User: The target is an ATP-cone domain-containing protein from unclassified Candidatus Hadarchaeia.

Target sequence: MEIRVVKKSGESELFQKEKIVKACIGAGASPEVAQKIADDVAKTVRDQIPTSEIRTAVLERLRAENPALEATYLEHEKAKKKE

Starting nanobody, numbered sequentially: QVQLVESGGGSVQPGESLRLSCQASGRISSSYAMAWYRQAPGKQRELVARILVGGRTQYGDSAWGRFTISRDNTRNTVYLQMTSLNVEDTAVYYCNGLEFSGDDFLDVDDYWGRGTQVTVSS

A model of the two together, with the target as the first chain:
């Protein structure tokens, strides 16, 4: 069974653990930490999971590793909205 | 569909310096995190340097103190200044861009250049 995620727009797409890895790397995590967070979160997903739930789970883990990682991601989100 | 093209590689002797350039075919904006990776024969690709969306830089263990990443968004270019090169730095160096392209948490894609060879030998 393939797992699909539901984006804020309502659109669904195939769950790709690699996207979590990339998001963590963009927040400043090492490849090793990014992979571990992605692996751990992937164990908790279900078909039709909202991407907002994935975001919460990833940010909690980034903060637990180093609060600066969560802060960097939030700065990125804020900068993106100004565009 | 940004294309990344590396240049500046070549052969040098231990202790010498090189500057690598990564030219993007399209605009690299504040929403891109840019990086240099390298891969030596028989080894896994490893992070050399990254410059994050907010401008903060990170360096891999082997590059610490010797290499500097920078970006010039007006020229759509990212640089890697390498100093004090040694034989262990011999590898293909790849430019990587992470684009955060949408409003959703998982709207992220990456782009890779084809690489440029750096060879350090006496």
């Amino acid at each position: 069974m393939e797992i699909r995620v539901v984006k804020k727009s309502g659109e669904s797409e195939l769950f790709q653990k690699e996207k979590i890895v990339k998001a963590c790397i963009g927040a400043g995590a090492s490849p090793e930490v990014a992979q571990k967070i992605a692996d751990d979160v992937a164990k908790t997903v279900r078909d039709q999971i909202p991407t907002s739930e994935i975001r919460t789970a990833v940010l909690e883990r980034l903060r637990a590793e180093n609060p600066a990682l969560e802060a960097t991601y939030l700065e990125h989100e804020k900068a993106k909205k100004k565009e | 569909q940004v294309q990344l093209v590396e240049s500046g590689g070549g052969s040098v002797q231990p202790g010498e310096s090189l500057r690598l350039s990564c030219q993007a075919s399209g605009r690299i904006s504040s929403s891109y995190a840019m990086a240099w990776y390298r891969q030596a024969p028989g080894k896994q690709r490893e992070l050399v340097a990254r410059i994050l969306v907010g401008g903060r830089t990170q360096y891999g263990d082997s590059a610490w103190g010797r290499f500097t990443i920078s970006r010039d968004n007006t020229r759509n270019t990212v640089y890697l200044q390498m100093t004090s090169l040694n034989v262990e730095d011999t590898a293909v160096y790849y430019c990587n861009g992470l684009e955060f392209s949408g409003d959703d948490f998982l709207d992220v894609d990456d782009y890779w250049g084809r690489g440029t060879q750096v060879t350090v030998s006496s």

Reply: All structures and binding effects here come from computation, not measurement.

User: Binder Ser29 and Ser31 in CDR1 graze target Glu83, Ser31 also His76, and Arg50 in CDR2 grazes Ile25 and Ala29. Can Ser29Arg, Ser31Val and Arg50His be regarded as beneficial?

Reply: No, they are predicted to be inconsequential. Arg29 forms a salt bridge with target Glu83 and His50 rests on Ile25, but Val31 finds no steady partner. Gains and losses may cancel.

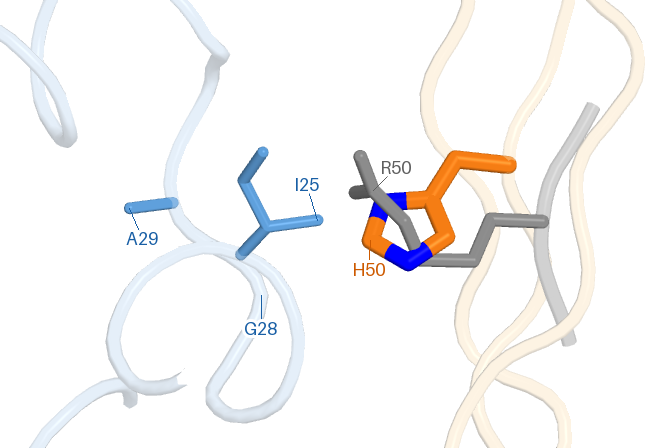
Arg50His near target Ile25, Gly28 and Ala29, with the old side chain gray, the new orange and target residues blue. Dashes in these pictures mark polar contacts in a single prediction; the discussion ignores those that don't recur across predictions.

User: In CDR3, Asp104 touches target Lys7 and hydrogen-bonds to Lys8 and Thr51, while Phe105 nestles among Ala23, Ile54, Arg55, Val58 and Tyr73. Could Asp104Glu with Phe105Tyr tighten the hold?

Reply: No, the modelled hold stays similar. Glu104 keeps only target Lys7, while Tyr105 shifts to Val5, Glu13, Lys19, Thr51 and Ile54, perhaps trading one useful patch for another.

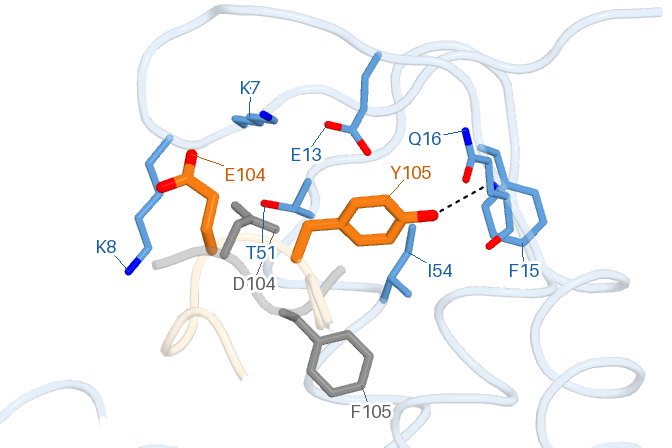
Phe105Tyr and Asp104Glu with target Lys7, Glu13, Thr51 and Ile54.

User: I'm worried Ser29His alone, at that faint contact with target Glu83, might wreck binding. Should I be?

Reply: No, it seems to leave predicted binding alone. His29 has no lasting contact, and serine probably offered little to lose.

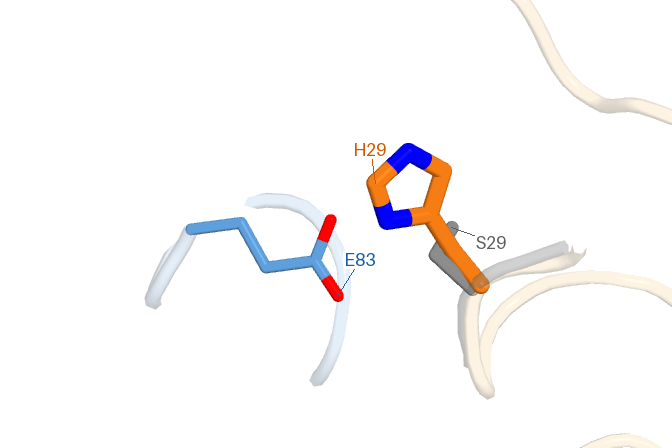
Ser29His near target Glu83.

User: Would Ser29Thr, Asp104Phe and Phe105Leu, at those same positions, be a step backward?

Reply: Yes, computed binding worsens. Thr29 meets target Glu83, but Phe104 retains only Thr51, without hydrogen bonds, and Leu105 only Tyr73. Losing polar anchoring and hydrophobic burial together is a likely cause.

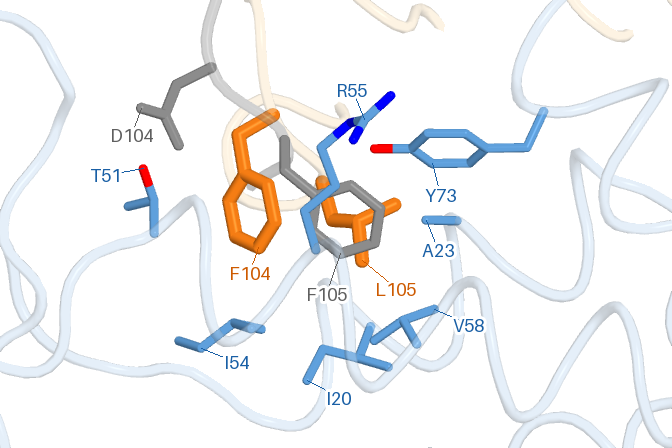
Phe105Leu and Asp104Phe with target Thr51, Ile54 and Tyr73.

User: CDR3's Phe100 lies against target Ala23, Gly26 and His76, its backbone bonding to Lys80. Does Phe100Met with Ser29Tyr enhance binding?

Reply: Yes, it enhances predicted binding, and this variant becomes the incumbent. Tyr29 leans on target Glu83. Met100 fits against Gly26, Ala27 and His76, its backbone now bonding to His76, and binder Glu99 pairs with target Lys80. Flexible methionine may settle better between the helices, though neither replacement is isolated.

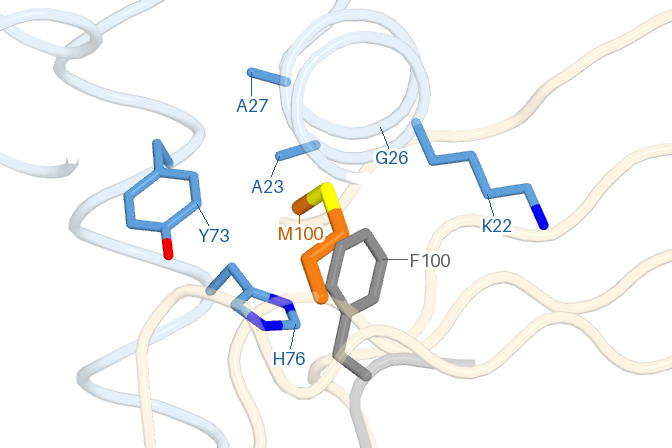
Phe100Met with target Gly26, Ala27 and His76.

User: Leu106 in CDR3 touches target Lys19 and makes a backbone hydrogen bond to it. I'm deciding whether to order Leu106Phe. Is it better or worse than the incumbent?

Reply: Better; modelled binding improves, so it is carried forward. Phe106 keeps that bond and also reaches target Val5, Glu13, Phe15, Thr51 and Ile54. The larger ring probably fills a partly hydrophobic pocket that leucine left open.

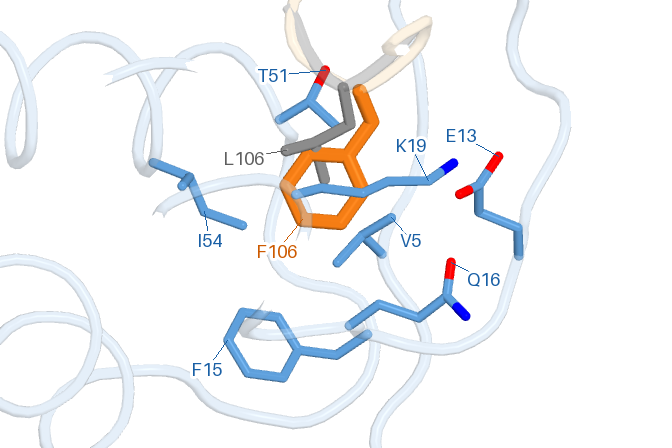
Leu106Phe with target Val5, Phe15, Lys19 and Ile54.

User: Arg56 in CDR2 hydrogen-bonds to target Thr72, and Phe105 occupies its patch around Ile54. Can Arg56Asn with Phe105Asp be considered beneficial?

Reply: No, the predicted effect is negligible. Asn56 loses contact, while Asp105 hydrogen-bonds to target Lys8, Thr51 and Ser52. Binder Asp104 pairs with target Arg55, and Phe106 gains Ile20 and Ala23, which may compensate for the missing ring.

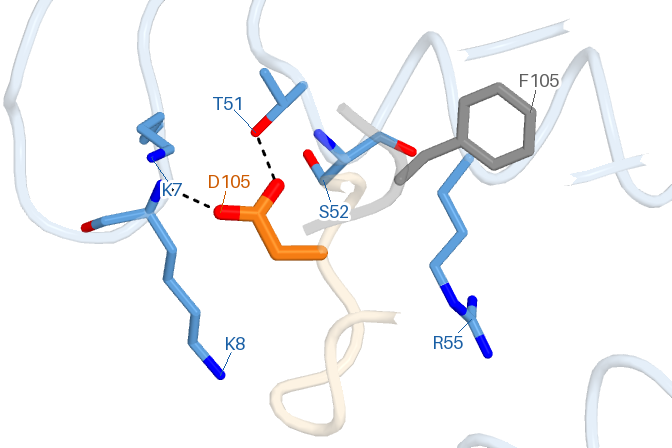
Phe105Asp with target Lys8, Thr51 and Ser52, the old binder laid onto the new pose.

User: Gly54 in CDR2 only brushes target Glu75. Could Gly54Thr give a tighter hold?

Reply: No, the expected hold is much the same. Thr54 touches target Thr72 and Glu75, perhaps too superficially to matter.

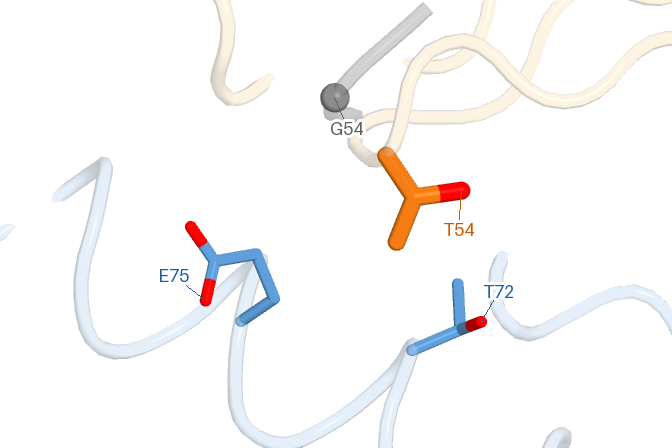
Gly54Thr with target Thr72 and Glu75.

User: CDR2's Gln58 hydrogen-bonds to the backbone of target Gly28, and CDR3's Val108 rests on Lys19 and Lys22. Should I worry about Gln58Trp with Val108Trp?

Reply: No, predicted binding hardly moves. Trp108 spreads over target Lys22, Ala23, Gly26, Tyr73 and His76. However, Trp58 finds no partner and binder Glu99 loses its salt bridge, possibly offsetting the extra burial.

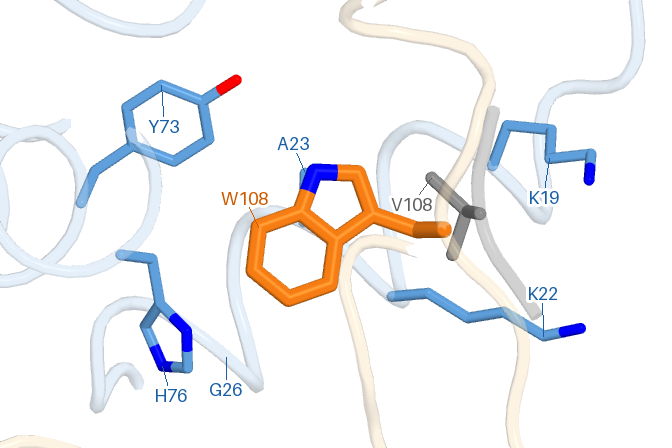
Val108Trp with target Lys22, Ala23, Tyr73 and His76.

User: CDR1's Tyr32 skims target His76, CDR3's Ser101 touches Tyr73, and Val108 sits as before. Would Tyr32Phe, Ser101Gly and Val108Ile be a step backward?

Reply: No, a predicted step forward, giving a new incumbent. Phe32 and Gly101 scarcely meet the target, while Ile108 adds Ala23 to the lysine contacts. Isoleucine may fit this helix more snugly and glycine may ease the loop's turn, but the credit cannot be divided.

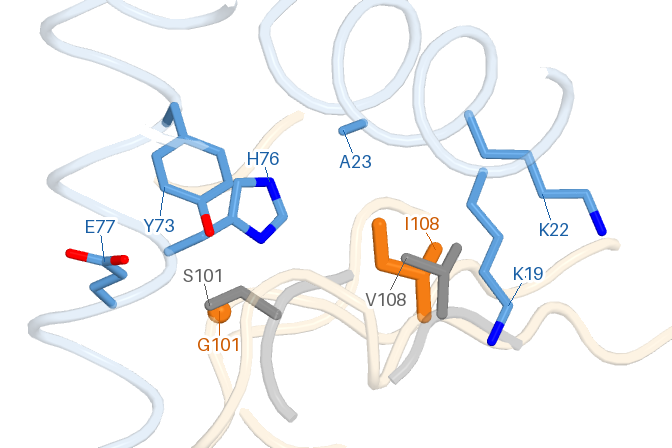
Val108Ile and Ser101Gly with target Lys19, Lys22, Ala23 and Tyr73.

User: CDR1's Ala33 grazes target Gly26 and His76, CDR2's Leu52 touches Gly28 and Thr72, and CDR3's Glu99 pairs with Lys80. Do Ala33Ser, Leu52Phe and Glu99Asp enhance binding?

Reply: No, computed binding is essentially unaltered. Ser33 bonds to the backbone of target Gly26, Phe52 adds Ala27, and Asp99 preserves the salt bridge. The contacts don't explain why the additions bring no gain.

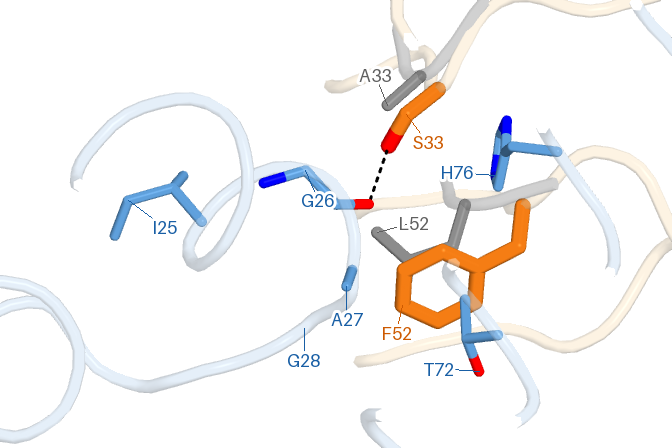
Leu52Phe and Ala33Ser with target Gly26, Ala27, Gly28 and Thr72.

User: Is Arg56His, at the hydrogen bond to target Thr72, better or worse than the incumbent?

Reply: Neither, it is predicted to be about the same. Like asparagine earlier, His56 makes no steady contact, suggesting that the bond is dispensable.

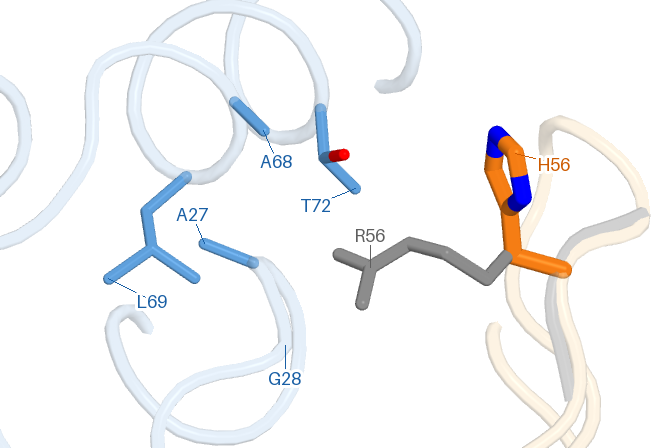
Arg56His near target Ala68 and Thr72.

User: In CDR3, Leu98 contacts target Lys22, and Gly101 hovers by Tyr73, His76, Glu77 and Lys80. Can Leu98Met with Gly101Phe be regarded as beneficial?

Reply: No, the pair is predicted to be severely detrimental. Met98 keeps target Lys22, while Phe101 presses on Tyr73, His76 and Glu77, and binder Met100 loses Tyr73. The ring may crowd a spot suited to glycine or serine, though Met98 could share the blame.

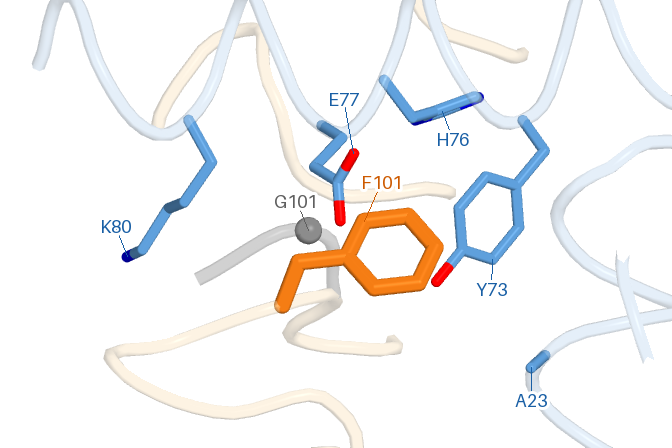
Gly101Phe with target Tyr73, His76 and Glu77.

User: CDR3's Asp110 forms a salt bridge with target Lys22. Could Asp110Glu, joined to Ala33Ser and Leu52Phe, tighten the hold?

Reply: No, the modelled hold stays similar. Ser33 and Phe52 repeat their earlier contacts, and Glu110 keeps the bridge, so charge probably matters more than length there.

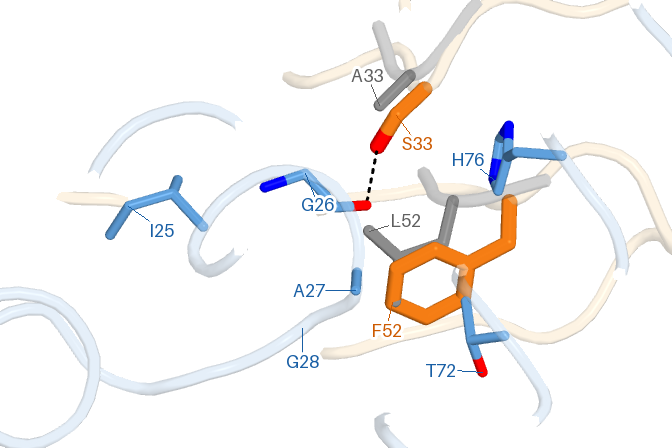
Leu52Phe and Ala33Ser beside target Gly26, Ala27 and Thr72.

User: Might Leu52Phe alone, over target Gly28 and Thr72, wreck binding?

Reply: No, it should leave binding as it is, by prediction. Phe52 extends to target Gly26 and Ala27, a surface perhaps too shallow to reward a ring.

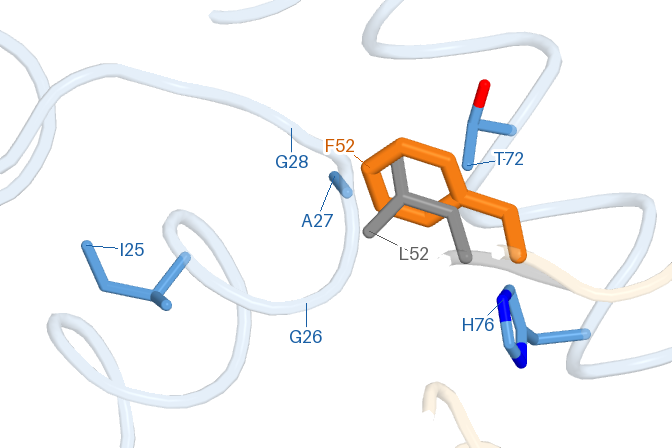
Leu52Phe with target Gly26, Ala27, Gly28 and Thr72.

User: Tyr29 now only grazes target Glu83, Arg50 brushes Ile25, and CDR3's Asp107 pairs with Lys7. Would Tyr29Thr, Arg50Gly and Asp107Trp be a step backward?

Reply: Yes, predicted binding worsens sharply. Thr29 hydrogen-bonds to target Glu83, Gly50 loses touch, and Trp107 lies across Lys7, Glu13, Lys19 and Thr51 without the salt bridge. Losing that charge pair may be costly, and glycine may loosen the base of CDR2.

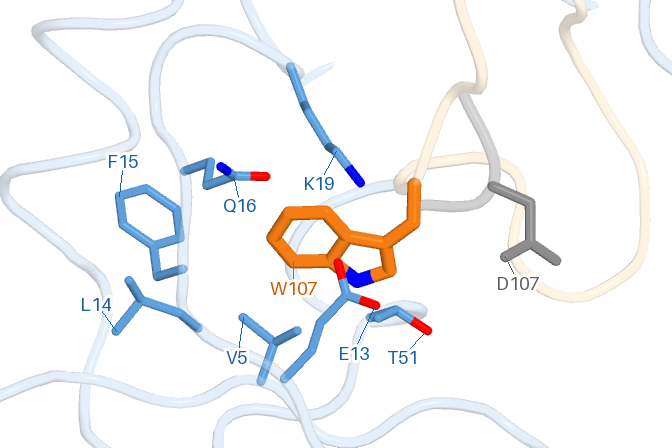
Asp107Trp with target Glu13, Lys19 and Thr51.

User: Leu52 touches target Gly28 and Thr72, its neighbor Val53 touches Glu75 and His76, and Met100 spans Ala23, Gly26, Tyr73 and His76. Do Leu52His, Val53Ala and Met100Phe enhance binding?

Reply: No, computed binding is about level. His52 hydrogen-bonds to target Gly26 and His76, Ala53's backbone bonds to His76, and Phe100 covers methionine's patch except Ala23. New bonds may balance lost packing, or methionine may hold little advantage.

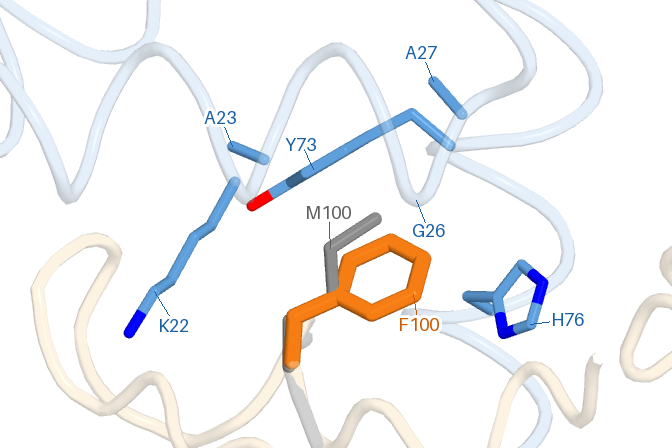
Met100Phe with target Gly26, Tyr73 and His76.

User: Which design comes out best, and what does this target want?

Reply: The best carries Ser29Tyr, Tyr32Phe, Phe100Met, Ser101Gly, Leu106Phe and Val108Ile. It is predicted to bind far better than the start, with a confidently modelled interface.

Final sequence: QVQLVESGGGSVQPGESLRLSCQASGRIYSSFAMAWYRQAPGKQRELVARILVGGRTQYGDSAWGRFTISRDNTRNTVYLQMTSLNVEDTAVYYCNGLEMGGDDFFDIDDYWGRGTQVTVSS

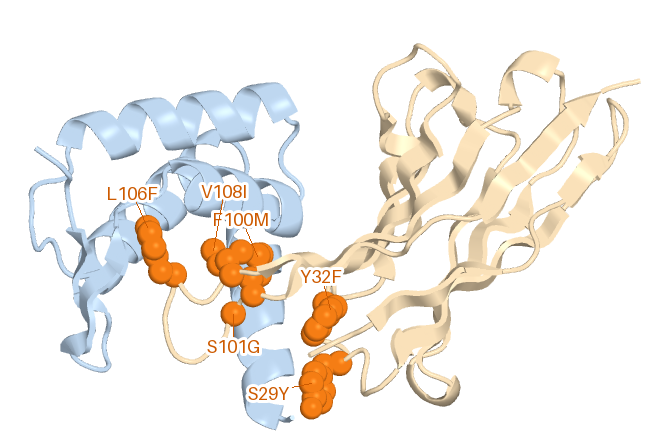
The final complex, target pale blue and binder pale orange, with side chains that differ from the start as orange spheres.

The predictions favor an interface carried by CDR3, with hydrophobic side chains flanked by acidic ones. The clearest preference is binder Phe106, in the pocket around target Val5, Phe15 and Ile54. The best design also sets Met100 against target Gly26 and His76, Ile108 against Lys19, Lys22 and Ala23, and Phe105 against Ile54 and Val58, though that last ring can be exchanged when the loop finds other contacts.

Acidic residues at binder positions 99, 107 and 110 suit target Lys80, Lys7 and Lys22, while Asp104 supplies hydrogen bonds to Lys8 and Thr51. Binder positions 29, 52, 54 and 56 look tolerant, with little predicted return on extra contacts. The predictions favor keeping position 101 small and avoiding aromatic replacements of Asp104 or Asp107, or glycine at 50, although each warning comes from a variant with several replacements.